Target, a BON domain-containing protein from the Pseudomonas syringae group: MDLIGWNTISPDQAIQVKVQHGRVTLEGDVQWQYQKEAAQKAINTLAGVAGLDNRLIVRPETACLDIKTLIEQALARSSELDASKIRVTAEGNQVRLEGYVHRWRERQAVEHAAWAVPGVKNVDNHLLIN

Starting minibinder, 91 residues: SSEEEEEEEEEQLIAIKVFMNIIRALLKDAKSNSKEDLKIALRIAKQAKKAAKKLKKKVAKTNSSLAKKAEKLLKKFDKLEKKLKKKLKKQ

The two are predicted to dock like this:
Amino acid sequence: MDLIGWNTISPDQAIQVKVQHGRVTLEGDVQWQYQKEAAQKAINTLAGVAGLDNRLIVRPETACLDIKTLIEQALARSSELDASKIRVTAEGNQVRLEGYVHRWRERQAVEHAAWAVPGVKNVDNHLLIN
Amino acid sequence: SSEEEEEEEEEQLIAIKVFMNIIRALLKDAKSNSKEDLKIALRIAKQAKKAAKKLKKKVAKTNSSLAKKAEKLLKKFDKLEKKLKKKLKKQ
Repeated sequence: MDLIGWNTISPDQAIQVKVQHGRVTLEGDVQWQYQKEAAQKAINTLAGVAGLDNRLIVRPETACLDIKTLIEQALARSSELDASKIRVTAEGNQVRLEGYVHRWRERQAVEHAAWAVPGVKNVDNHLLIN
Repeated sequence: SSEEEEEEEEEQLIAIKVFMNIIRALLKDAKSNSKEDLKIALRIAKQAKKAAKKLKKKVAKTNSSLAKKAEKLLKKFDKLEKKLKKKLKKQ
């Protein structure tokens, strides 16, 4: 059964569990420290657990969003860019930028924002200067 | 409600999900041989059911979306408990 579909109040990150010889290993990302501690407390309530390796990583708000959304959010935060004129599409690790900016510097700023997102391997920049 | 109440509700949901994942991992390893793993999985399923029921009751009036998620989890643990009891009888 896949836990990805068990979305909750927290970000859409699944906590993955491995069990070997009574030892529990936790893996995945959570947004807040209390979420990591809650997972540890849950396991501490179980009888018969020989050990716990808590490898959960606390990553702030951006950890669970896809590449397109992360780029769009970065552009929306910029006071220099009119994000409504910029279209972002992502397919796997490939990003395509389309639309309009006013200056070459803005075109580079949008491309840099796309490259800054973890997981981006290629940026196909089709922004036009208007 | 306070930020502490929302954190407590989420902590309870995280615990329930962790319990499900532990059971899945145990059953993967207990395919044919480990009666002890099945007994541990059954104990965790009963504990997870109790936690899901408590969460559902706690948020029934304040967060109907979370109450529905807790109900779905409760139903999944009910089915899992029956499956584990059946497997234990065969061993």

The site spans a target helix (Tyr34, Gln35, Ala38, Ala39, Ala42, Ile43, Thr45), the loop after it (Leu46, Ala47), and a hydrophobic stretch formed by Ile15, Val17 and Val19. Binder helix 1 lies along this largely nonpolar surface, while helix 2 meets the target around Thr45 to Ala47. All structures and binding outcomes here are computed, and none has been tested by experiment.

The first candidate combines Ala15Phe, Val18Phe and Arg24Phe in helix 1, and predicted affinity decreases sharply. In the starting design, binder Ala15 rests on target Ala42, Val18 sits among target Ile15, Ala39 and Ile43, and Arg24 touches target Met1. The variant cannot be placed reliably on the target. Aromatic rings may be too large for positions 15 and 18, though no single substitution can be blamed. The starting design remains the baseline, the best design so far.

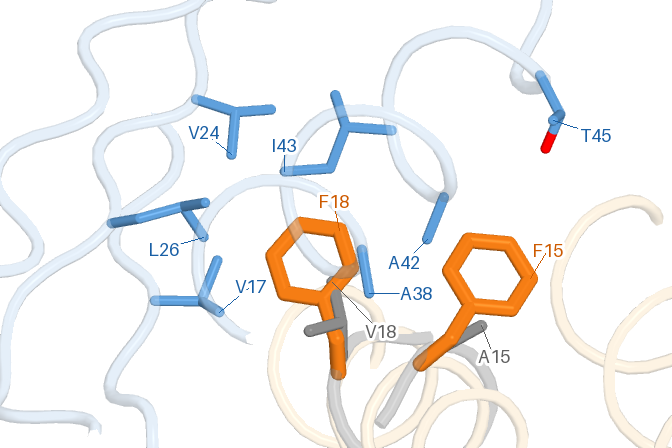
Val18Phe and Ala15Phe laid onto the earlier pose near target Val17, Ala42 and Ile43, with old side chains gray, new ones orange and target residues blue. Here and below, any dashes link polar atoms that lie close in one sampled model; the discussion ignores those that don't recur across predictions.

Ile14Val, also in helix 1, is predicted to weaken binding. Isoleucine covers target Gln35, Ala38 and Ala39, whereas valine reaches only the alanines and the binder shifts. The extra carbon probably helps fill the space above these small residues.

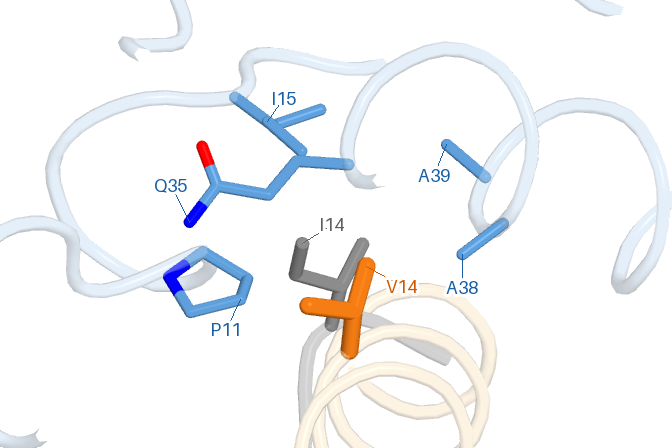
Ile14Val beside target Gln35, Ala38 and Ala39.

With Lys17Gln in helix 1, predicted affinity increases. The lysine only grazes target Trp6, and glutamine has no lasting partner. The binder moves, and its Met20 leaves Trp6 as well, so the contacts do not explain the gain. Gln17 joins the baseline.

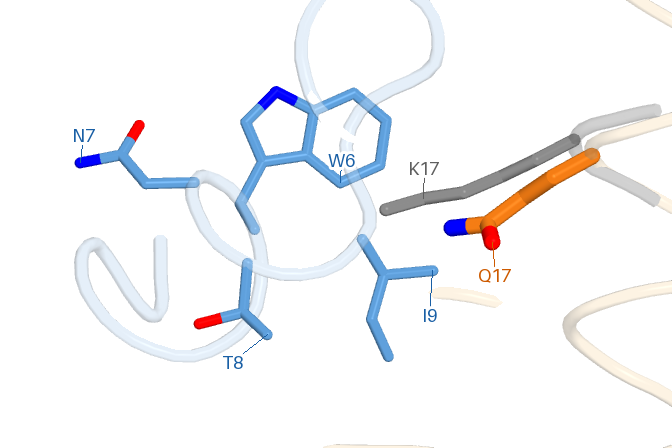
Lys17Gln near target Trp6, Asn7, Thr8 and Ile9.

Met20Leu leaves predicted affinity about the same. Neither side chain at this helix 1 position holds onto the target, and methionine stays.

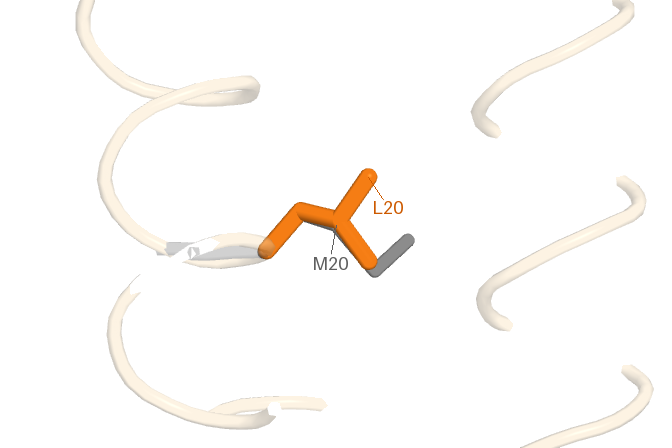
Met20Leu, with no target residue near enough to draw.

Leu26His lowers predicted affinity. This helix 1 leucine lies against target Val19, which histidine hardly reaches. A polar ring is probably a poorer partner for that aliphatic strand residue.

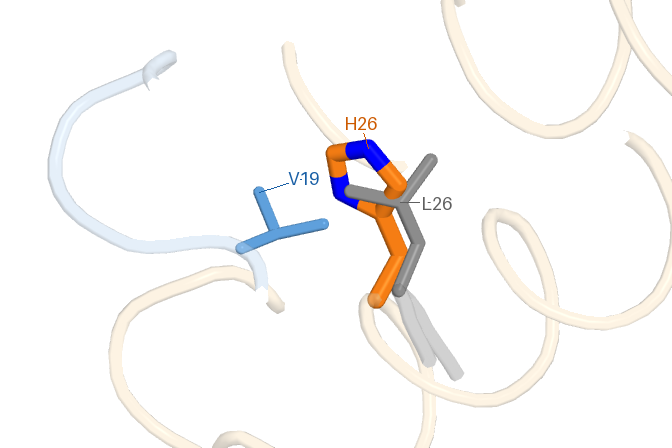
Leu26His beside target Val19.

Together, Val18Ile, Asn21Leu and Ala25Lys in helix 1 are predicted to weaken binding. Ile18 keeps target Ala39 and Ile43 but loses Ile15, and Lys25 meets target Val19 as alanine does. Leu21 spreads over target Pro11, Asp12, Ile15 and Val17, but cannot make asparagine's hydrogen bond to the Ile15 backbone. As the binder shifts, its Ile14 loses target Ala39 and its Gln47 bonds to the Thr45 backbone. Losing the Asn21 bond is one plausible cost among several.

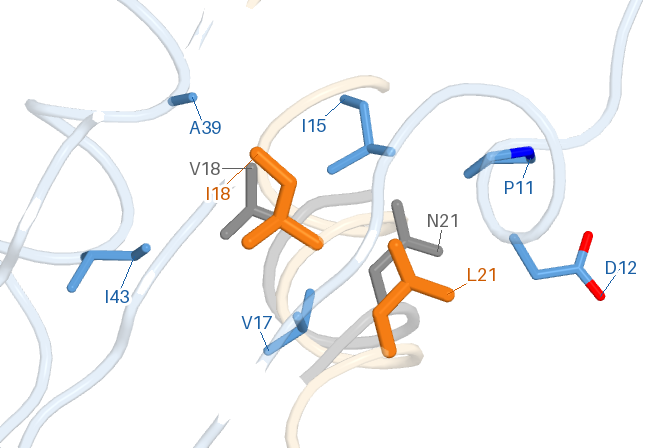
Asn21Leu and Val18Ile among target Asp12, Ile15, Val17, Ala39 and Ile43.

The candidate carrying Arg24Lys, Ile40Leu and Lys83Ile is predicted to strengthen binding. None of the replaced residues engages the target consistently in the baseline. Lys24 in helix 1 now forms a salt bridge with target Asp12, Leu40 in helix 2 settles against target Gly48, and Ile83 in helix 3 stays out of the interface. Either new contact could contribute, and all three substitutions are carried forward.

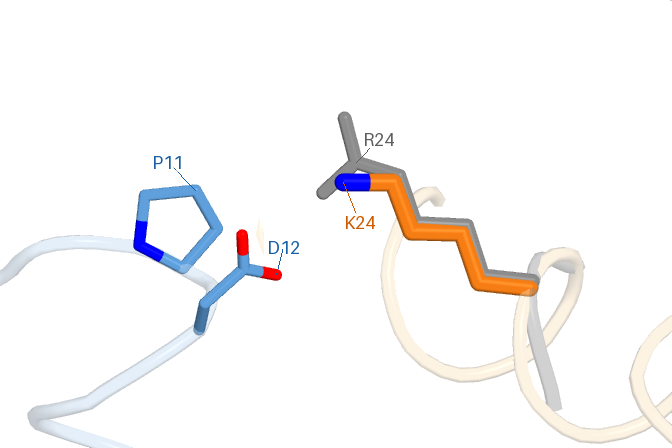
Arg24Lys beside target Pro11 and Asp12.

Val18Leu, Phe19Lys and Ala25Trp bring a large decrease in predicted affinity. The binder docks differently: residue 18 trades target Ile15 and Ala39 for Val17 and Val24, residue 19 leaves Ala42 and Leu46 for Val17, and residue 25 crosses from Val17 and Val19 to Lys41, Ala42 and Thr45. A charge on a hydrophobic patch and a bulky ring in place of alanine may both be incompatible with the earlier arrangement.

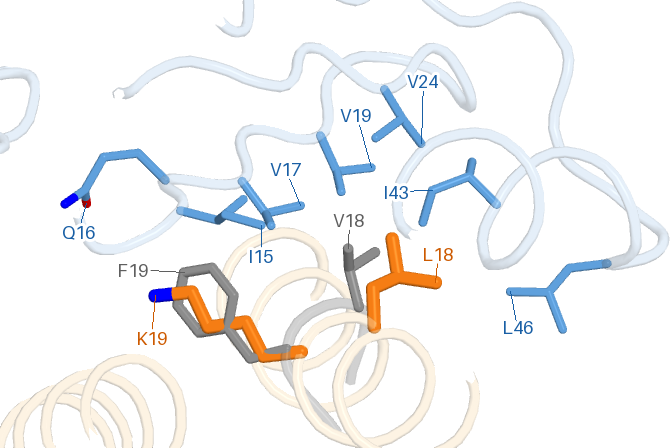
Val18Leu and Phe19Lys near target Val17, Val24 and Ile43, with the old binder laid onto the new pose.

Ile22Leu in helix 1 increases predicted affinity. Isoleucine touches Ile43 on the target helix, whereas leucine reaches the target's strand residues Val17, Val19 and Val24. The two are the same size, so branching farther from the backbone seems to suit this valine cluster. Although binder Ala25 loosens from Val19, Leu22 enters the baseline.

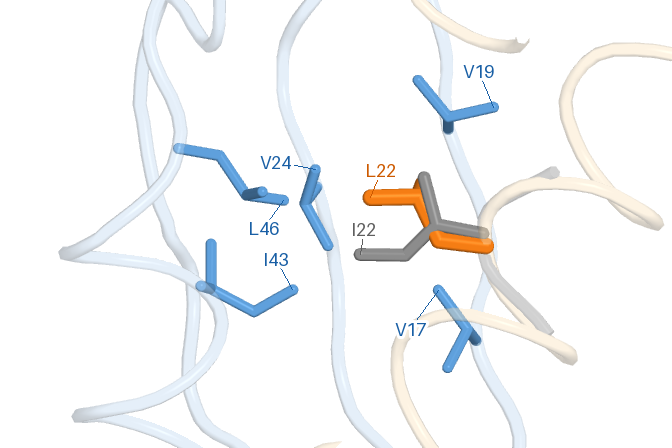
Ile22Leu among target Val17, Val19, Val24 and Ile43.

Combining Phe19Met in helix 1 with Leu40Val and Gln47Ile in helix 2 is predicted to weaken binding. Met19 gives up the ring's contacts with target Ala42 and Leu46, and Val40 falls short of Gly48. Ile47 cannot hydrogen-bond to target Thr45 and only brushes Leu46. Binder Leu22 also loses target Val19, so the cost may be spread over several positions.

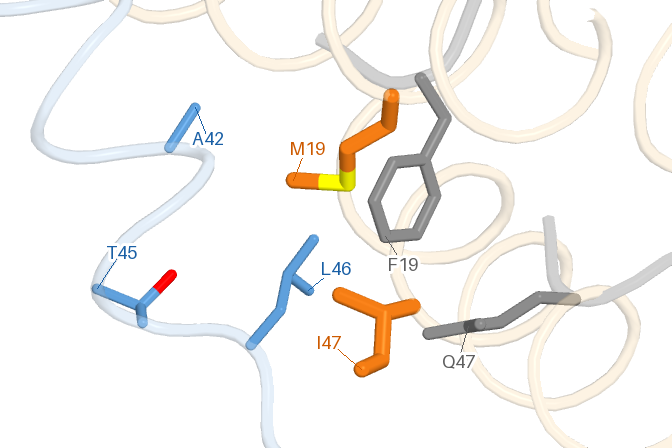
Phe19Met and Gln47Ile near target Ala42, Thr45 and Leu46.

For Lys24Ala, Leu26Glu and Ile44Val, predicted affinity decreases. Lys24 no longer holds its salt bridge in this baseline, and alanine finds no partner either. Glu26 still meets target Val19, and Val44 in helix 2 still meets Leu46. The binder shifts, gaining contacts with target Ile9, Ile15 and Ala47 but losing Gly48 and the hydrogen bond to Thr45. Those losses, or a carboxylate against a valine, could account for the result.

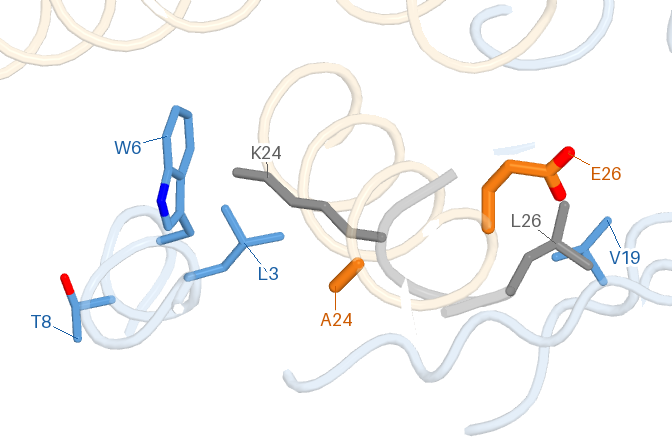
Leu26Glu and Lys24Ala with target Leu3, Trp6, Thr8 and Val19.

Ala48Met in helix 2 is predicted to weaken binding greatly. Neither residue has a stable target contact, yet the binder moves. Its Glu10 and Gln47 lose their hydrogen bonds to target Gln35 and Thr45, and its Leu40 leaves Gly48. The longer side chain may disturb how the binder's own helices fit together.

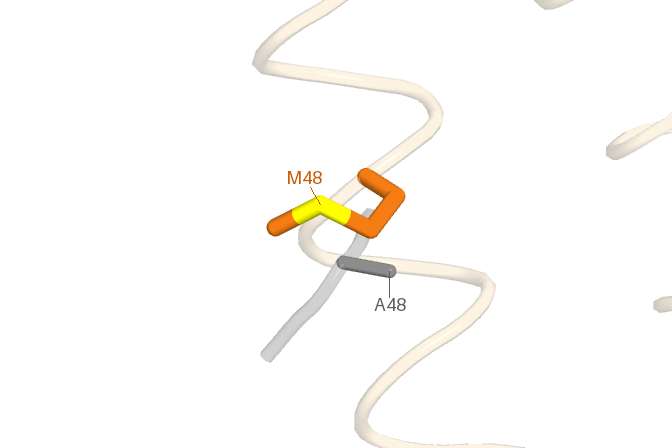
Ala48Met, with no target residue within drawing range.

Predicted affinity falls with Leu22Val, Lys24Phe and Ala25Gly. Val22 keeps target Val17 and picks up Leu46, but loses Val19 and Val24. Phe24 finds target Trp6 and Ile9, Gly25 only skims Val19, and binder Val18 gains target Ala42 in the shifted pose. The additions apparently fail to offset poorer coverage of the strands, and glycine may also destabilize helix 1.

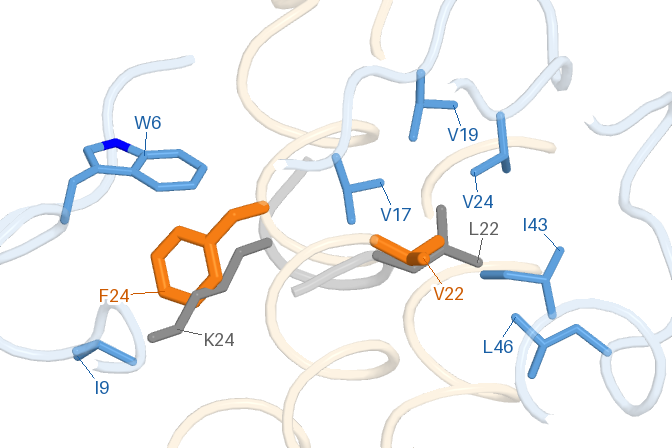
Leu22Val and Lys24Phe with target Trp6, Ile9, Val17, Val19, Val24 and Leu46.

Lys28Arg in helix 1 makes little difference to predicted binding. Lysine has no regular partner, and arginine keeps the charge while just grazing target Val17 as the pose shifts. The baseline retains lysine.

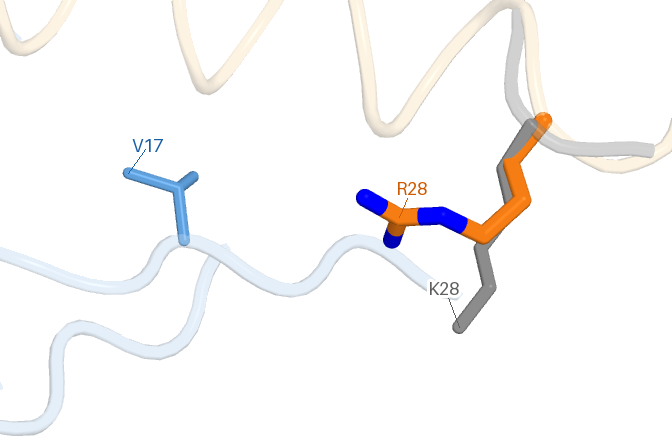
Lys28Arg near target Val17, with the old binder laid onto the new pose.

Met20Leu, tried on the current baseline, leaves predicted affinity essentially unchanged. Once more neither residue engages the target, and the substitution is not kept.

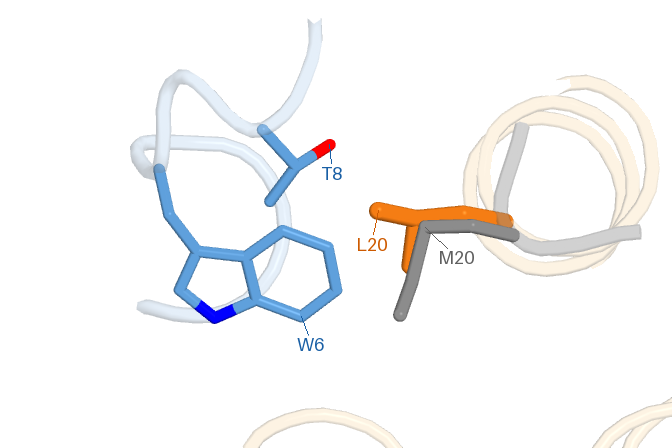
Met20Leu near target Trp6 and Thr8.

Val18Trp, Leu22Val and Leu26Phe together decrease predicted affinity steeply. Trp18 spreads across target Ile15, Val17, Leu26, Ala39 and Ala42, Val22 touches target Val24 and Ile43, and binder Phe26 stays on Val19. The displaced binder gains contacts with target Trp6, Val17 and the Thr45 backbone, but its Glu7 and Glu10 both let go of Tyr34. The tryptophan may lever the start of helix 1 away, though its effect is not isolated.

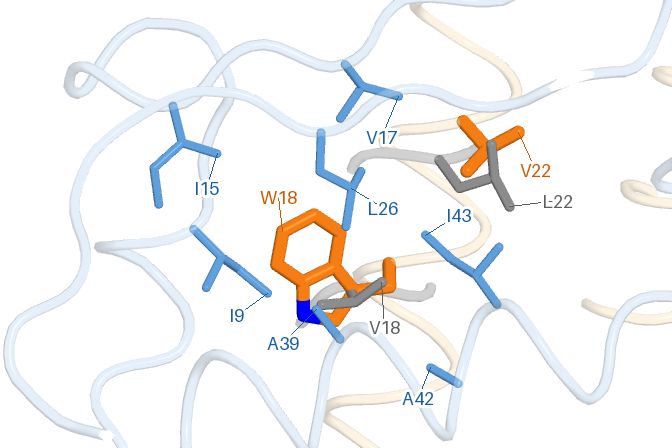
Val18Trp and Leu22Val among target Ile15, Val17, Leu26, Ala39, Ala42 and Ile43.

The best design carries Lys17Gln, Ile22Leu, Arg24Lys, Ile40Leu and Lys83Ile. Its interface is modelled with confidence, and its predicted binding is far stronger than that of the starting design.

Final sequence: SSEEEEEEEEEQLIAIQVFMNLIKALLKDAKSNSKEDLKLALRIAKQAKKAAKKLKKKVAKTNSSLAKKAEKLLKKFDKLEKILKKKLKKQ

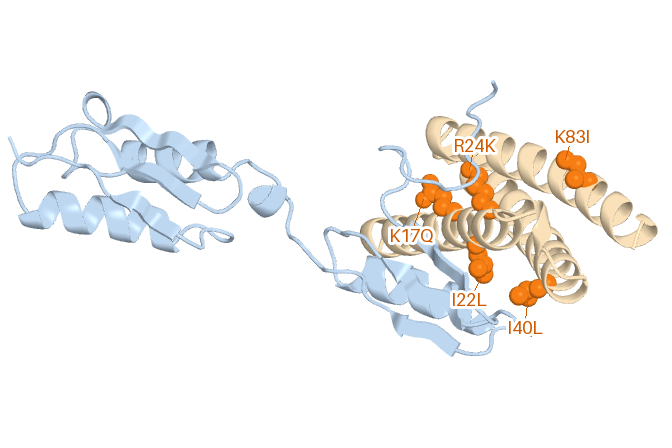
The whole final complex, with the target pale blue, the binder pale orange and the side chains that differ from the start as orange spheres.

The predictions favor a binder whose helix 1 presents a closely fitted hydrophobic face. Ile14, Ala15, Val18 and Phe19 cover the target helix and nearby Ile15 and Leu46, while Leu22 and Leu26 cover the strand valines. Single substitutions support isoleucine over valine at 14, leucine over isoleucine at 22, and leucine over histidine at 26. The case for small residues at 15 and 25, valine at 18 and phenylalanine at 19 rests only on combined changes. Helix 2 extends the nonpolar surface, with Leu40 on target Gly48 and Ile44 on Leu46.

Around that core, the favored design keeps side chains that hydrogen-bond: binder Glu10 to target Tyr34 and Gln35, Asn21 to the Ile15 backbone, Arg43 to the Ala47 backbone, and Gln47 to Thr45. Binder positions 20 and 28 tolerate the conservative changes tried, and glutamine is preferred to lysine at 17 for no evident reason. The predictions disfavor methionine at 48, even without a direct target contact, as well as combinations that enlarge residue 18, put charge on the hydrophobic face, or replace hydrogen-bonding side chains with nonpolar ones.